# Glutathione S-Transferase and a Helical Minibinder: A Study in Interface Mutations

## The target

Glutathione S-transferases are enzymes best known for attaching glutathione to reactive compounds. The target here is the glutathione S-transferase from Albimonas; the sequence shown may be one domain of it.

Target sequence: MMKLRHAAASPFVRKVMVLLHETGQLEKVELENGSTSPLDPNPGNLAVNPLGKIPCLVTEAGAPIYDSRVITRYLDTLHEGTRLYPEGEALWPALVMEATGDAMMEAGVGIIYERRLREEAKRSEAWMAAQRGKIAQAMDKLESARFPEALDMGQVSVACALGYLDFRFPEWDWRSGRGSLAAWAKRMERRASFQSTAPA

The binder is an 83-residue minibinder built mainly from helices.

Starting binder sequence: SNEELDAEDDALERRLKRELAAARASADADPLEIRRLKVELRRVYLRRDLRREGLSPEKIRKIVDVQYPEVDSPDGKADLLNQ

Here is the predicted structure of the unmutated complex.
């Protein structure tokens, strides 16, 4: 039985969960509560990842695998269905899109840490605005992107990032002016895997 | 049986959606009650999906309780503070 260090609010954990749903591998994984803070790391996470971050997977052989990108690559080798990491030339655009979604999530998580963990007098509005600017630039590029018809991990990553924005930044009107991205995100959110993994 | 569990969850989903709509329309809307209703609805969706995937009731319960702990439990309140 594989074990996954998990928290529902983590968009990176959601990437792994979406893959597990889409590939039918949930019965092979035990979820363990990995809720954590940069200022108060969960000891259970530290026992398997020296950086204390989630997600972290422990294989049946007892090997730790992290971060989310490595975990999803590993799990995608373990099922007989259509791979979410495509083969051939289609791989590279999928990896770039995964990196794009991951970076959007990183920027969003960083803003949340600044707003919640930094003393109010020491918070940098300029730094948070720069992080929000990165996310906005990524979404502007994604508005003109072609999304493959077959689901891939690039699409999963971007959809998790957009769901994280809705969860943590509901006051951000990212859909205004981005009708193509908004329509695509709506279709992604209708998938059972996304309905079953909404952040909380 | 799975048919009975699906029927119970279908009825629960309809009730939760009505309650959530009413809570959102209320001038005195309680944010904690809205969160509780949302979490319960997410638990319904997850249970239904896992039943379609063929997981046992015990495995479903374990996954659901880790992923979406009930709001009035110690784990449910902790989700708001450090993620």
């Amino acid at each position: 039985m594989m074990k996954l260090r998990h928290a529902a609010a983590s968009p990176f954990v959601r990437k792994v969960m979406v893959l597990l749903h889409e590939t039918g591998q949930l019965e092979k994984v035990e979820l363990e509560n990995g809720s954590t803070s940069p200022l108060d790391p969960n000891p259970g996470n530290l026992a398997v990842n020296p950086l204390g971050k989630i997600p972290c997977l422990v294989t049946e052989a007892g090997a730790p695998i992290y971060d989310s990108r490595v975990i999803t690559r590993y799990l995608d080798t373990l099922h007989e269905g259509t791979r979410l990491y495509p083969e051939g030339e289609a791989l590279w655009p999928a990896l770039v899109m995964e990196a794009t979604g991951d970076a959007m999530m990183e920027a969003g998580v960083g803003i949340i840490y600044e707003r919640r963990l930094r003393e109010e007098a020491k918070r940098s509005e300029a730094w948070m605005a720069a992080q929000r600017g990165k996310i906005a630039q990524a979404m502007d590029k994604l508005e003109s992107a072609r999304f493959p018809e077959a689901l891939d991990m690039g699409q999963v990553s971007v959809a998790c990032a957009l769901g994280y924005l809705d969860f943590r930044f509901p006051e951000w009107d990212w859909r205004s002016g981005r009708g193509s991205l908004a329509a695509w995100a709506k279709r992604m959110e209708r998938r059972a895997s996304f309905q079953s993994t909404a952040p909380a | 049986s799975n048919e009975e569990l699906d029927a119970e969850d279908d009825a629960l989903e309809r009730r939760l959606k009505r309650e959530l709509a009413a809570a959102r329309a209320s001038a005195d809307a309680d944010p904690l009650e809205i969160r509780r209703l949302k979490v319960e609805l997410r638990r319904v969706y997850l249970r239904r999906d896992l039943r379609r995937e063929g997981l046992s009731p015990e495995k479903i319960r374990k996954i659901v309780d880790v992923q979406y702990p009930e709001v009035d439990s110690p784990d449910g309140k902790a989700d708001l503070l450090n993620q």

No binding was measured: every structure and every outcome described below was computed by a structure prediction model.

## The site and the first interface

The target's site combined three surfaces. One was helical, with H21, L26, E27 and S196. Another was strand, with H6, E30 and L31. The third was a run of loop around A8 and A198 to A200, rich in small side chains.

The binder met it mostly through its second and third helices. On helix 2, R42 lay against the target's A198 and A200 and hydrogen-bonded to the backbone of P199. L46 touched S196, D49 hydrogen-bonded to H21 and S196, and E53 hydrogen-bonded to H21. In the loop that followed, L55 rested on E27. On helix 3, K59 lay along E27 and bonded to the backbone of V29, I63 and V66 covered L31, and Q67 sat against H6 while bonding to the backbone of S196. Y68, just beyond, nestled among A8, A198 and A200, with hydrogen bonds to the backbone of S196 and A198.

Each variant below was compared with the incumbent, the best design up to that point.

## L50I, Y68F and Q83I

This triple variant, with mutations in helix 2 and two loops, was expected to reduce affinity greatly, so the starting design remained the incumbent. L50 had only grazed the target's H21 and L26, and Q83 had made light contact with S10, T36 and I54. Y68 had done more, and phenylalanine has no hydroxyl with which to keep its hydrogen bonds to the target's backbone. That loss may have contributed, but the model found no reliable placement, and the three mutations were not separated.

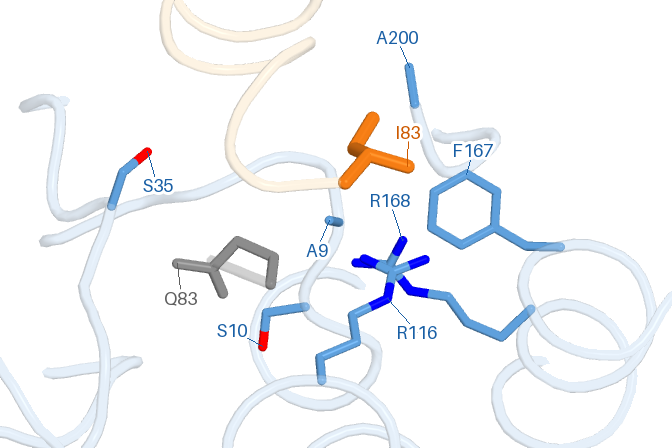
Close-up of Q83I near target residues S10, S35 and R116, with the old side chain gray, the new one orange and the target blue; the variant is laid onto the earlier design's pose. These views use one predicted model apiece and draw its polar contacts as dashes; the discussion ignores those that don't recur across predictions.

## R42Y and L46T

Two helix 2 mutations, R42Y and L46T, were predicted to boost binding by a large margin, and both were carried forward. Y42 kept the contacts with the target's A198 and A200 but gave up the arginine's bond to the P199 backbone. T46 stayed against S196 and added a hydrogen bond to its backbone, which leucine could not form. That added polar contact probably helped, although the pair was tested together and the gain cannot be divided. Nearby, D49 now touched A192, while Y68 lost its bond to the S196 backbone and kept the one to A198.

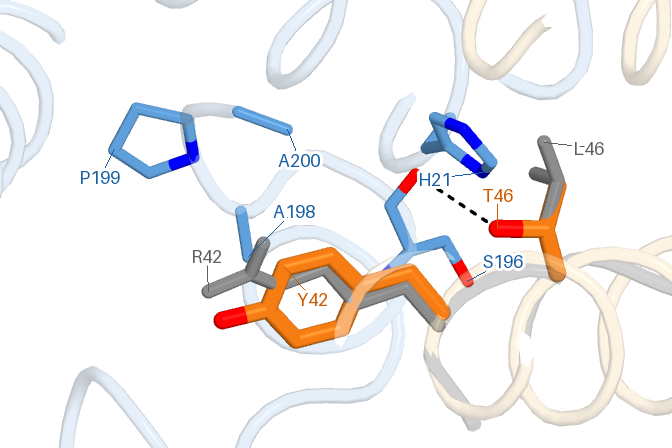
Close-up of R42Y and L46T, with target residues S196, A198, P199 and A200 among those drawn.

## K59Y, Q67E and N82D

The variant with K59Y and Q67E on helix 3 and N82D near the end of the chain was computed to be strongly unfavorable; the incumbent stood. K59 had lain along the target's E27, and Q67 had joined H6 to the S196 backbone, whereas N82 had only brushed Y113. Glutamate is close to glutamine in size but brings a negative charge in place of a neutral amide, a plausible source of trouble. No dependable pose was available to test that idea.

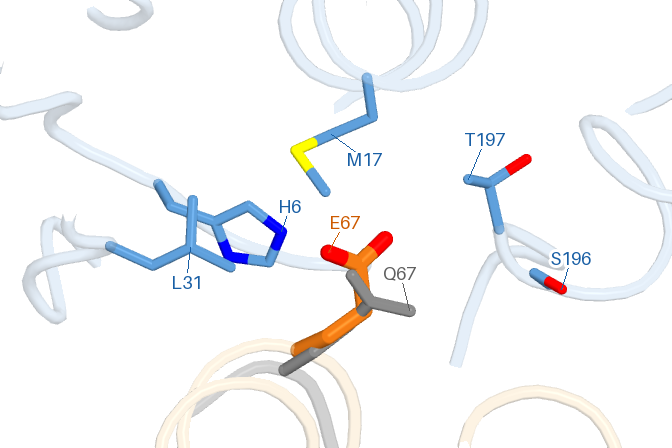
Close-up of Q67E, laid onto the earlier design's pose, with target residues H6, L31 and S196 among those drawn.

## K59H, L80Q and L81Q

K59H, combined with L80Q and L81Q on helix 4, underperformed the incumbent by a wide margin in silico and was dropped. Histidine is shorter than lysine and usually uncharged, so it probably made a poorer partner for the target's E27. The leucines are harder to judge: L80 had touched R116 only lightly, and L81 had no steady contact with the target. The interface contacts therefore do not show what their replacement cost.

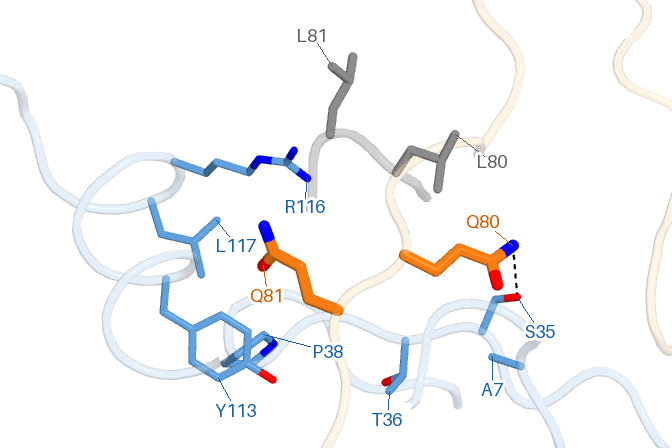
Close-up of L80Q and L81Q, with target residues S35, Y113 and R116 among those drawn.

## D49I, L50E and E53I

Predicted affinity decreased sharply when D49I, L50E and E53I were introduced together on helix 2, and the incumbent was kept. D49 had touched the target's A192 and hydrogen-bonded to S196; E53 had hydrogen-bonded to H21; L50 had sat lightly near H21 and L26. Isoleucine has no polar group to replace E53's bond to H21, which may be part of the explanation. With three neighboring changes and no trustworthy pose, the blame could not be assigned.

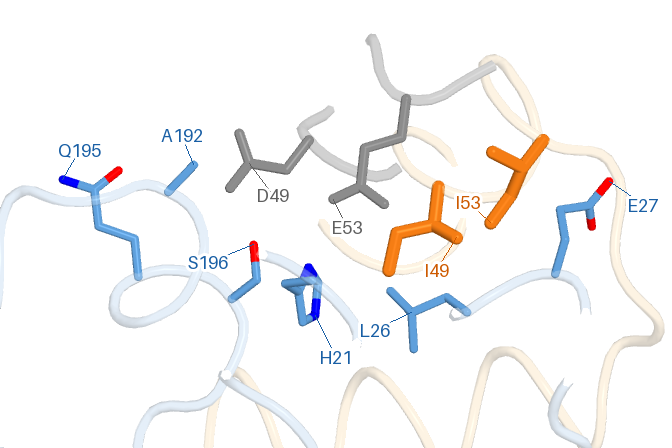
Close-up of D49I and E53I, laid onto the earlier design's pose, with target residues H21, A192 and S196 among those drawn.

## Y45Q, K59Y and Y68E

Y45Q, K59Y and Y68E were together predicted to diminish binding severely, leaving the incumbent in place. Y45 had made only slight contact with the target's Q195 and S196. The other two positions carried more: K59 spanned E27 and the V29 backbone, and Y68 filled the space beside A8 and A200 while bonding to the A198 backbone. Tyrosine lacks lysine's positive charge, so K59Y likely weakened the match to E27, but Y68E could have mattered as much.

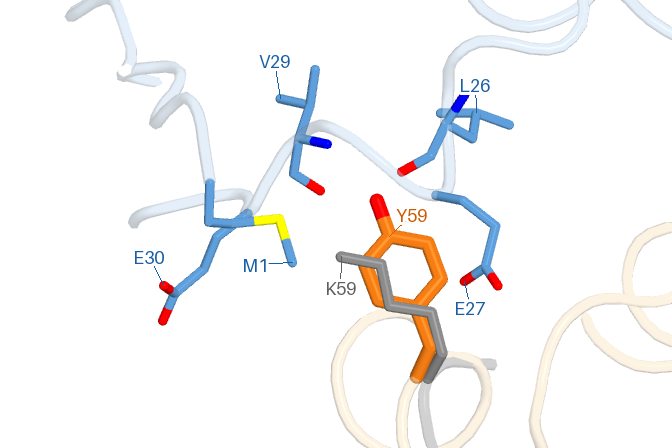
Close-up of K59Y, laid onto the earlier design's pose, with target residues E27, V29 and E30 among those drawn.

## Q67R

The single mutation Q67R was expected to reduce affinity greatly, and glutamine was retained. This result belongs to position 67 alone, and it is instructive because R67 made more contacts, not fewer. It reached the target's H6, A8 and T197 and hydrogen-bonded to H6 and to the backbone of T197 and A198. It also came close to the target's R14, where two positive charges would repel, a likely penalty. Elsewhere T46 lost its bond to the S196 backbone, and E53 exchanged its hydrogen bond with H21 for simple contact.

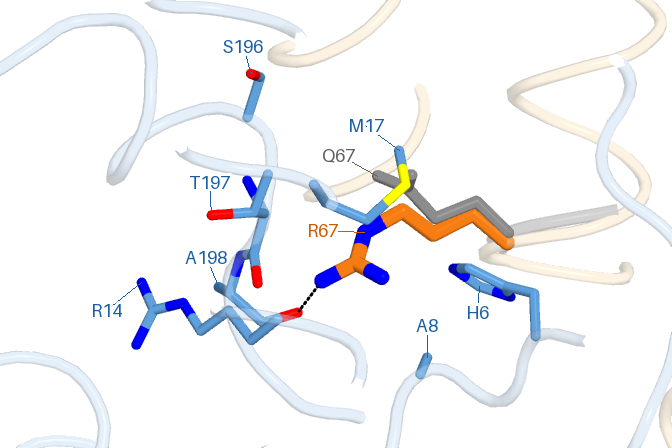
Close-up of Q67R, with target residues H6, R14, T197 and A198 among those drawn.

## Y42R, T46V and K59R

Restoring arginine at position 42 while adding T46V and K59R was computed to be highly unfavorable, so none of the three was kept. The binder shifted on the target. R42 touched A198 but no longer A200, V46 lost the bond to the S196 backbone, and R59 kept its bond to the V29 backbone but left E27 for M1. I63 also came away from L31, though L50 gained contact with L26. Valine's lack of a hydroxyl accounts for the lost bond at 46; how much each mutation cost remains unknown.

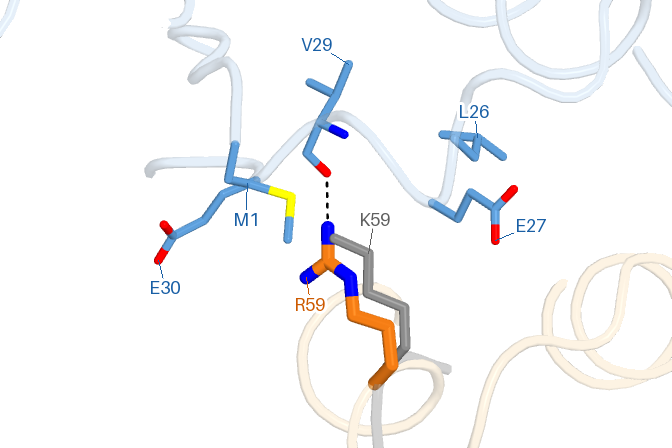
Close-up of K59R, with target residues M1, E27 and V29 among those drawn.

## Q67E and L80V

With Q67E and the helix 4 mutation L80V, predicted affinity decreased by a large amount, and the incumbent held. Q67 again gave up its neutral amide, which had served both the target's H6 and the S196 backbone, for a negative charge that probably suited the spot less well. L80V merely trimmed a side chain that had grazed R116. Suspicion falls more naturally on position 67, but the pair was not separated and the pose was unreliable.

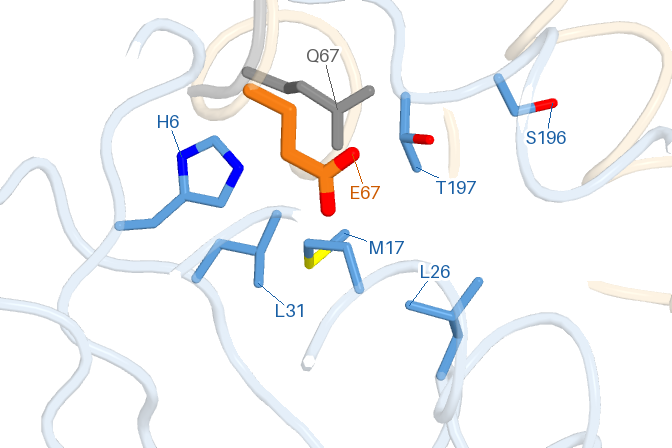
Close-up of Q67E, laid onto the earlier design's pose, with target residues H6, L31 and S196 among those drawn.

## Y42D, L55F and D79E

The combination of Y42D, L55F and D79E underperformed in silico by a wide margin and was not adopted. Y42 had covered the target's A198 and A200, L55 had rested on E27, and D79, on helix 4, had hydrogen-bonded to S35. Aspartate is small and charged, so it could hardly replace tyrosine's broad aromatic contact with two alanines. The effects of L55F and D79E were hidden within the same result.

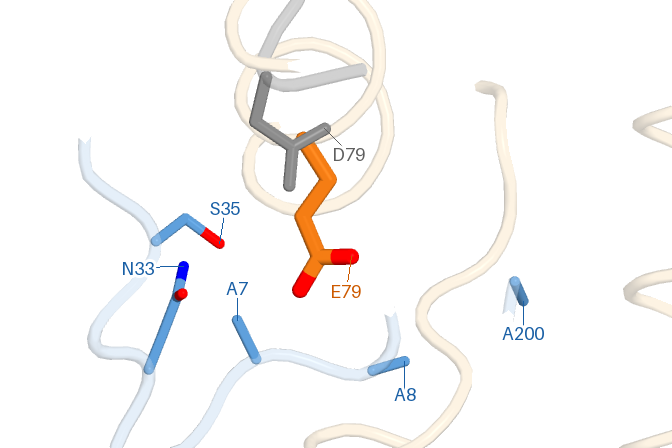
Close-up of D79E, with target residues A8, N33 and S35 among those drawn.

## L55F and Y68F

L55F and Y68F together were predicted to diminish binding strongly, and the incumbent survived. L55 had offered a compact nonpolar contact to the target's E27. Y68 had combined contact with A8 and A200 with a hydrogen bond to the A198 backbone, and phenylalanine could preserve only the first of these roles. The missing hydroxyl is a reasonable suspect, but L55F may have contributed too.

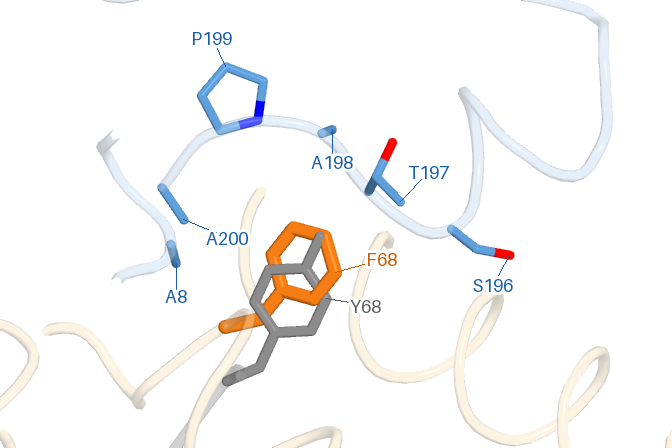
Close-up of Y68F, with target residues A8, A198 and A200 among those drawn.

## D79Q

Tested alone, D79Q was computed to be unfavorable, a plain loss rather than a drastic one, and D79 was kept. The aspartate had hydrogen-bonded to the target's S35 and rested against it; Q79 only skimmed that residue, and the binder's pose shifted. Glutamine is also polar, but it is longer and uncharged, which may have suited S35 less well.

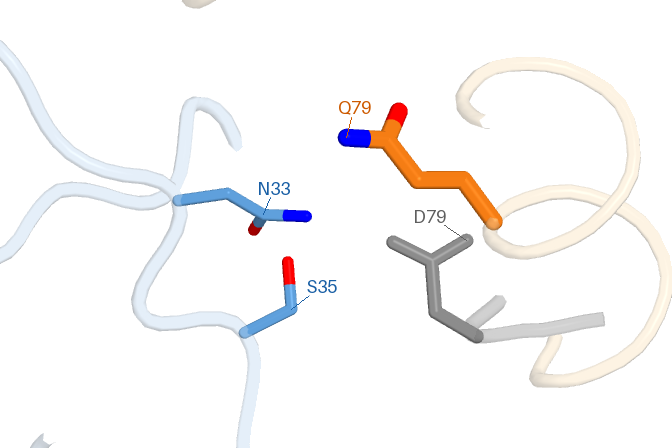
Close-up of D79Q beside target residues N33 and S35, with the old binder laid onto the new pose.

## D49A

D49A, a single mutation on helix 2, outperformed the incumbent in silico by a clear margin and was carried forward. On paper it gave something away: the aspartate's hydrogen bond to the target's S196 vanished, and A49 made only faint contact with H21, A192 and S196. Around it, however, L50 and E53 both came to rest on H21, and L55 reached L26 as well as E27. The small alanine probably left room for this closer fit.

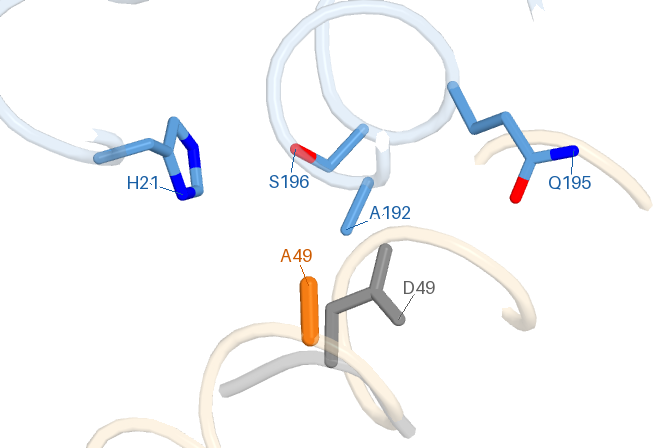
Close-up of D49A beside target residues H21, A192, Q195 and S196.

## Q67W

Q67W, again a single mutation, was expected to reduce affinity greatly, and the incumbent with A49 remained. Tryptophan replaced a modest, polar side chain with a large and mostly nonpolar one, where glutamine had touched the target's H6 and bonded to the S196 backbone. Its bulk was probably hard to accommodate, though without a dependable pose this could not be checked.

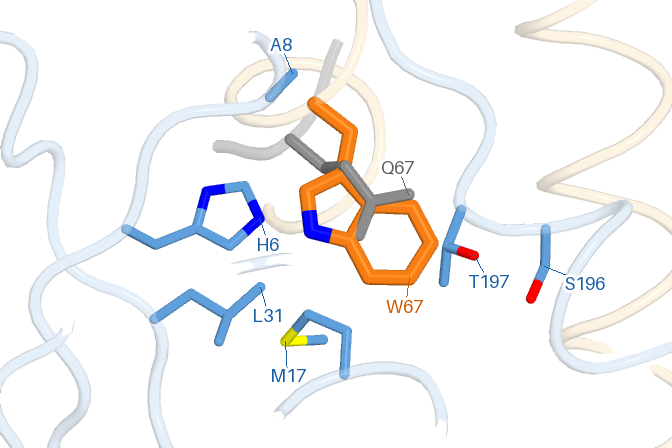
Close-up of Q67W, with target residues H6, M17, L31 and S196 among those drawn.

## L55W, K59L and V66R

L55W, K59L and V66R brought a steep decrease in predicted affinity, and all three were set aside. L55 had been lying on the target's L26 and E27, K59 on E27, and V66 on L31 and E32. Leucine at 59 is nonpolar and could offer E27 no opposite charge, a probable weakness. V66R also put a long charged group where a compact nonpolar one had met L31, but the three contributions could not be told apart.

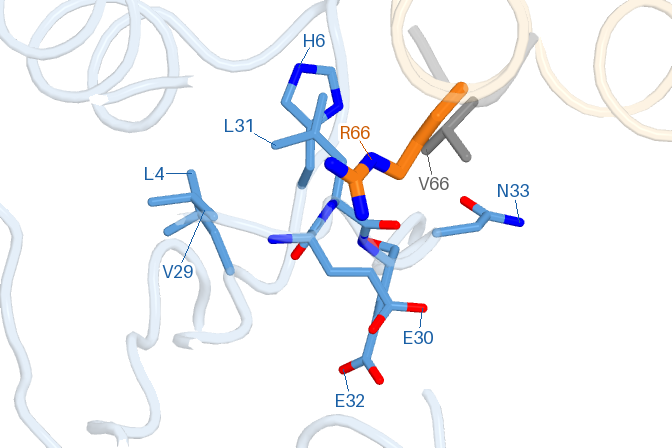
Close-up of V66R, laid onto the earlier design's pose, with target residues E30, L31 and E32 among those drawn.

## E53Q, D79F and N82Q

The variant carrying E53Q, D79F and N82Q was predicted to boost binding by a clear margin, and it became the incumbent with all three mutations. Q53 kept the hydrogen bond to the target's H21. F79 abandoned the bond to S35 and settled on A8 and A200 instead, a nonpolar contact that plausibly favored the aromatic ring. Q82 lost the backbone hydrogen bond that N82 had made to Y113, and I63 lost L31 as the pose shifted. The net result was favorable, but no single mutation can claim it.

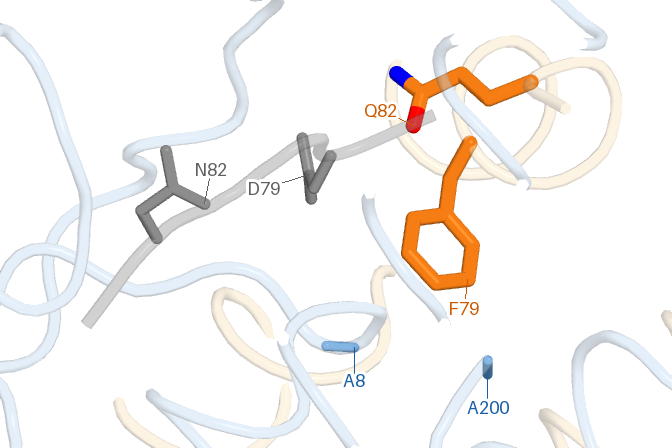
Close-up of D79F and N82Q beside target residues A8 and A200, with the old binder laid onto the new pose.

## The final design

The best design overall was this last incumbent, which differed from the start by R42Y, L46T, D49A, E53Q, D79F and N82Q. Its predicted affinity was far higher than the starting design's, and its modelled interface was confident.

Final binder sequence: SNEELDAEDDALERRLKRELAAARASADADPLEIRRLKVELYRVYTRRALRRQGLSPEKIRKIVDVQYPEVDSPDGKAFLLQQ

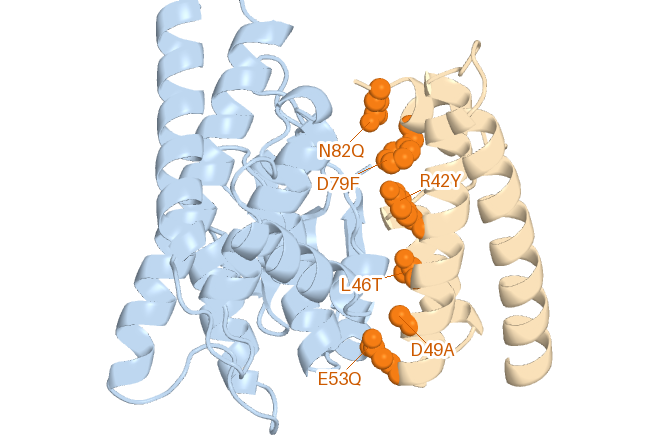
The whole final complex, with the target pale blue, the binder pale orange and the side chains that differ from the start shown as orange spheres.

## What this target wants from a binder

The predictions favor aromatic side chains over the target's alanine-rich loop. In the final model Y42 covered A198 and A200, while Y68 and F79 shared A8 and A200. Tyrosine seems preferable at 68, where its hydroxyl also bonded to the A198 backbone; phenylalanine and glutamate there appeared only in losing combinations. At 79, aspartate did better than glutamine, and phenylalanine arrived within a favorable trio.

Beside S196 and H21, the predictions favor small or polar residues on helix 2: threonine at 46, alanine at 49 and glutamine at 53. Only D49A was tested alone. It warns against counting hydrogen bonds as if each were worth the same, since losing one there accompanied a predicted gain.

Position 67 gave the firmest lesson. Arginine and tryptophan each failed badly alone in the predictions, and glutamate did so twice in company. A neutral, polar glutamine is the side chain to keep between H6 and the S196 backbone.

Near E27, lysine at 59 is favored for its reach and positive charge. Tyrosine, histidine, arginine and leucine all accompanied large predicted losses, though never alone. Compact nonpolar residues also look worth keeping: leucine at 55, against L26 and E27, and valine at 66, against L31 and E32. Larger aromatics at 55 and arginine at 66 are best avoided, with the caution that these too were tested only in combination.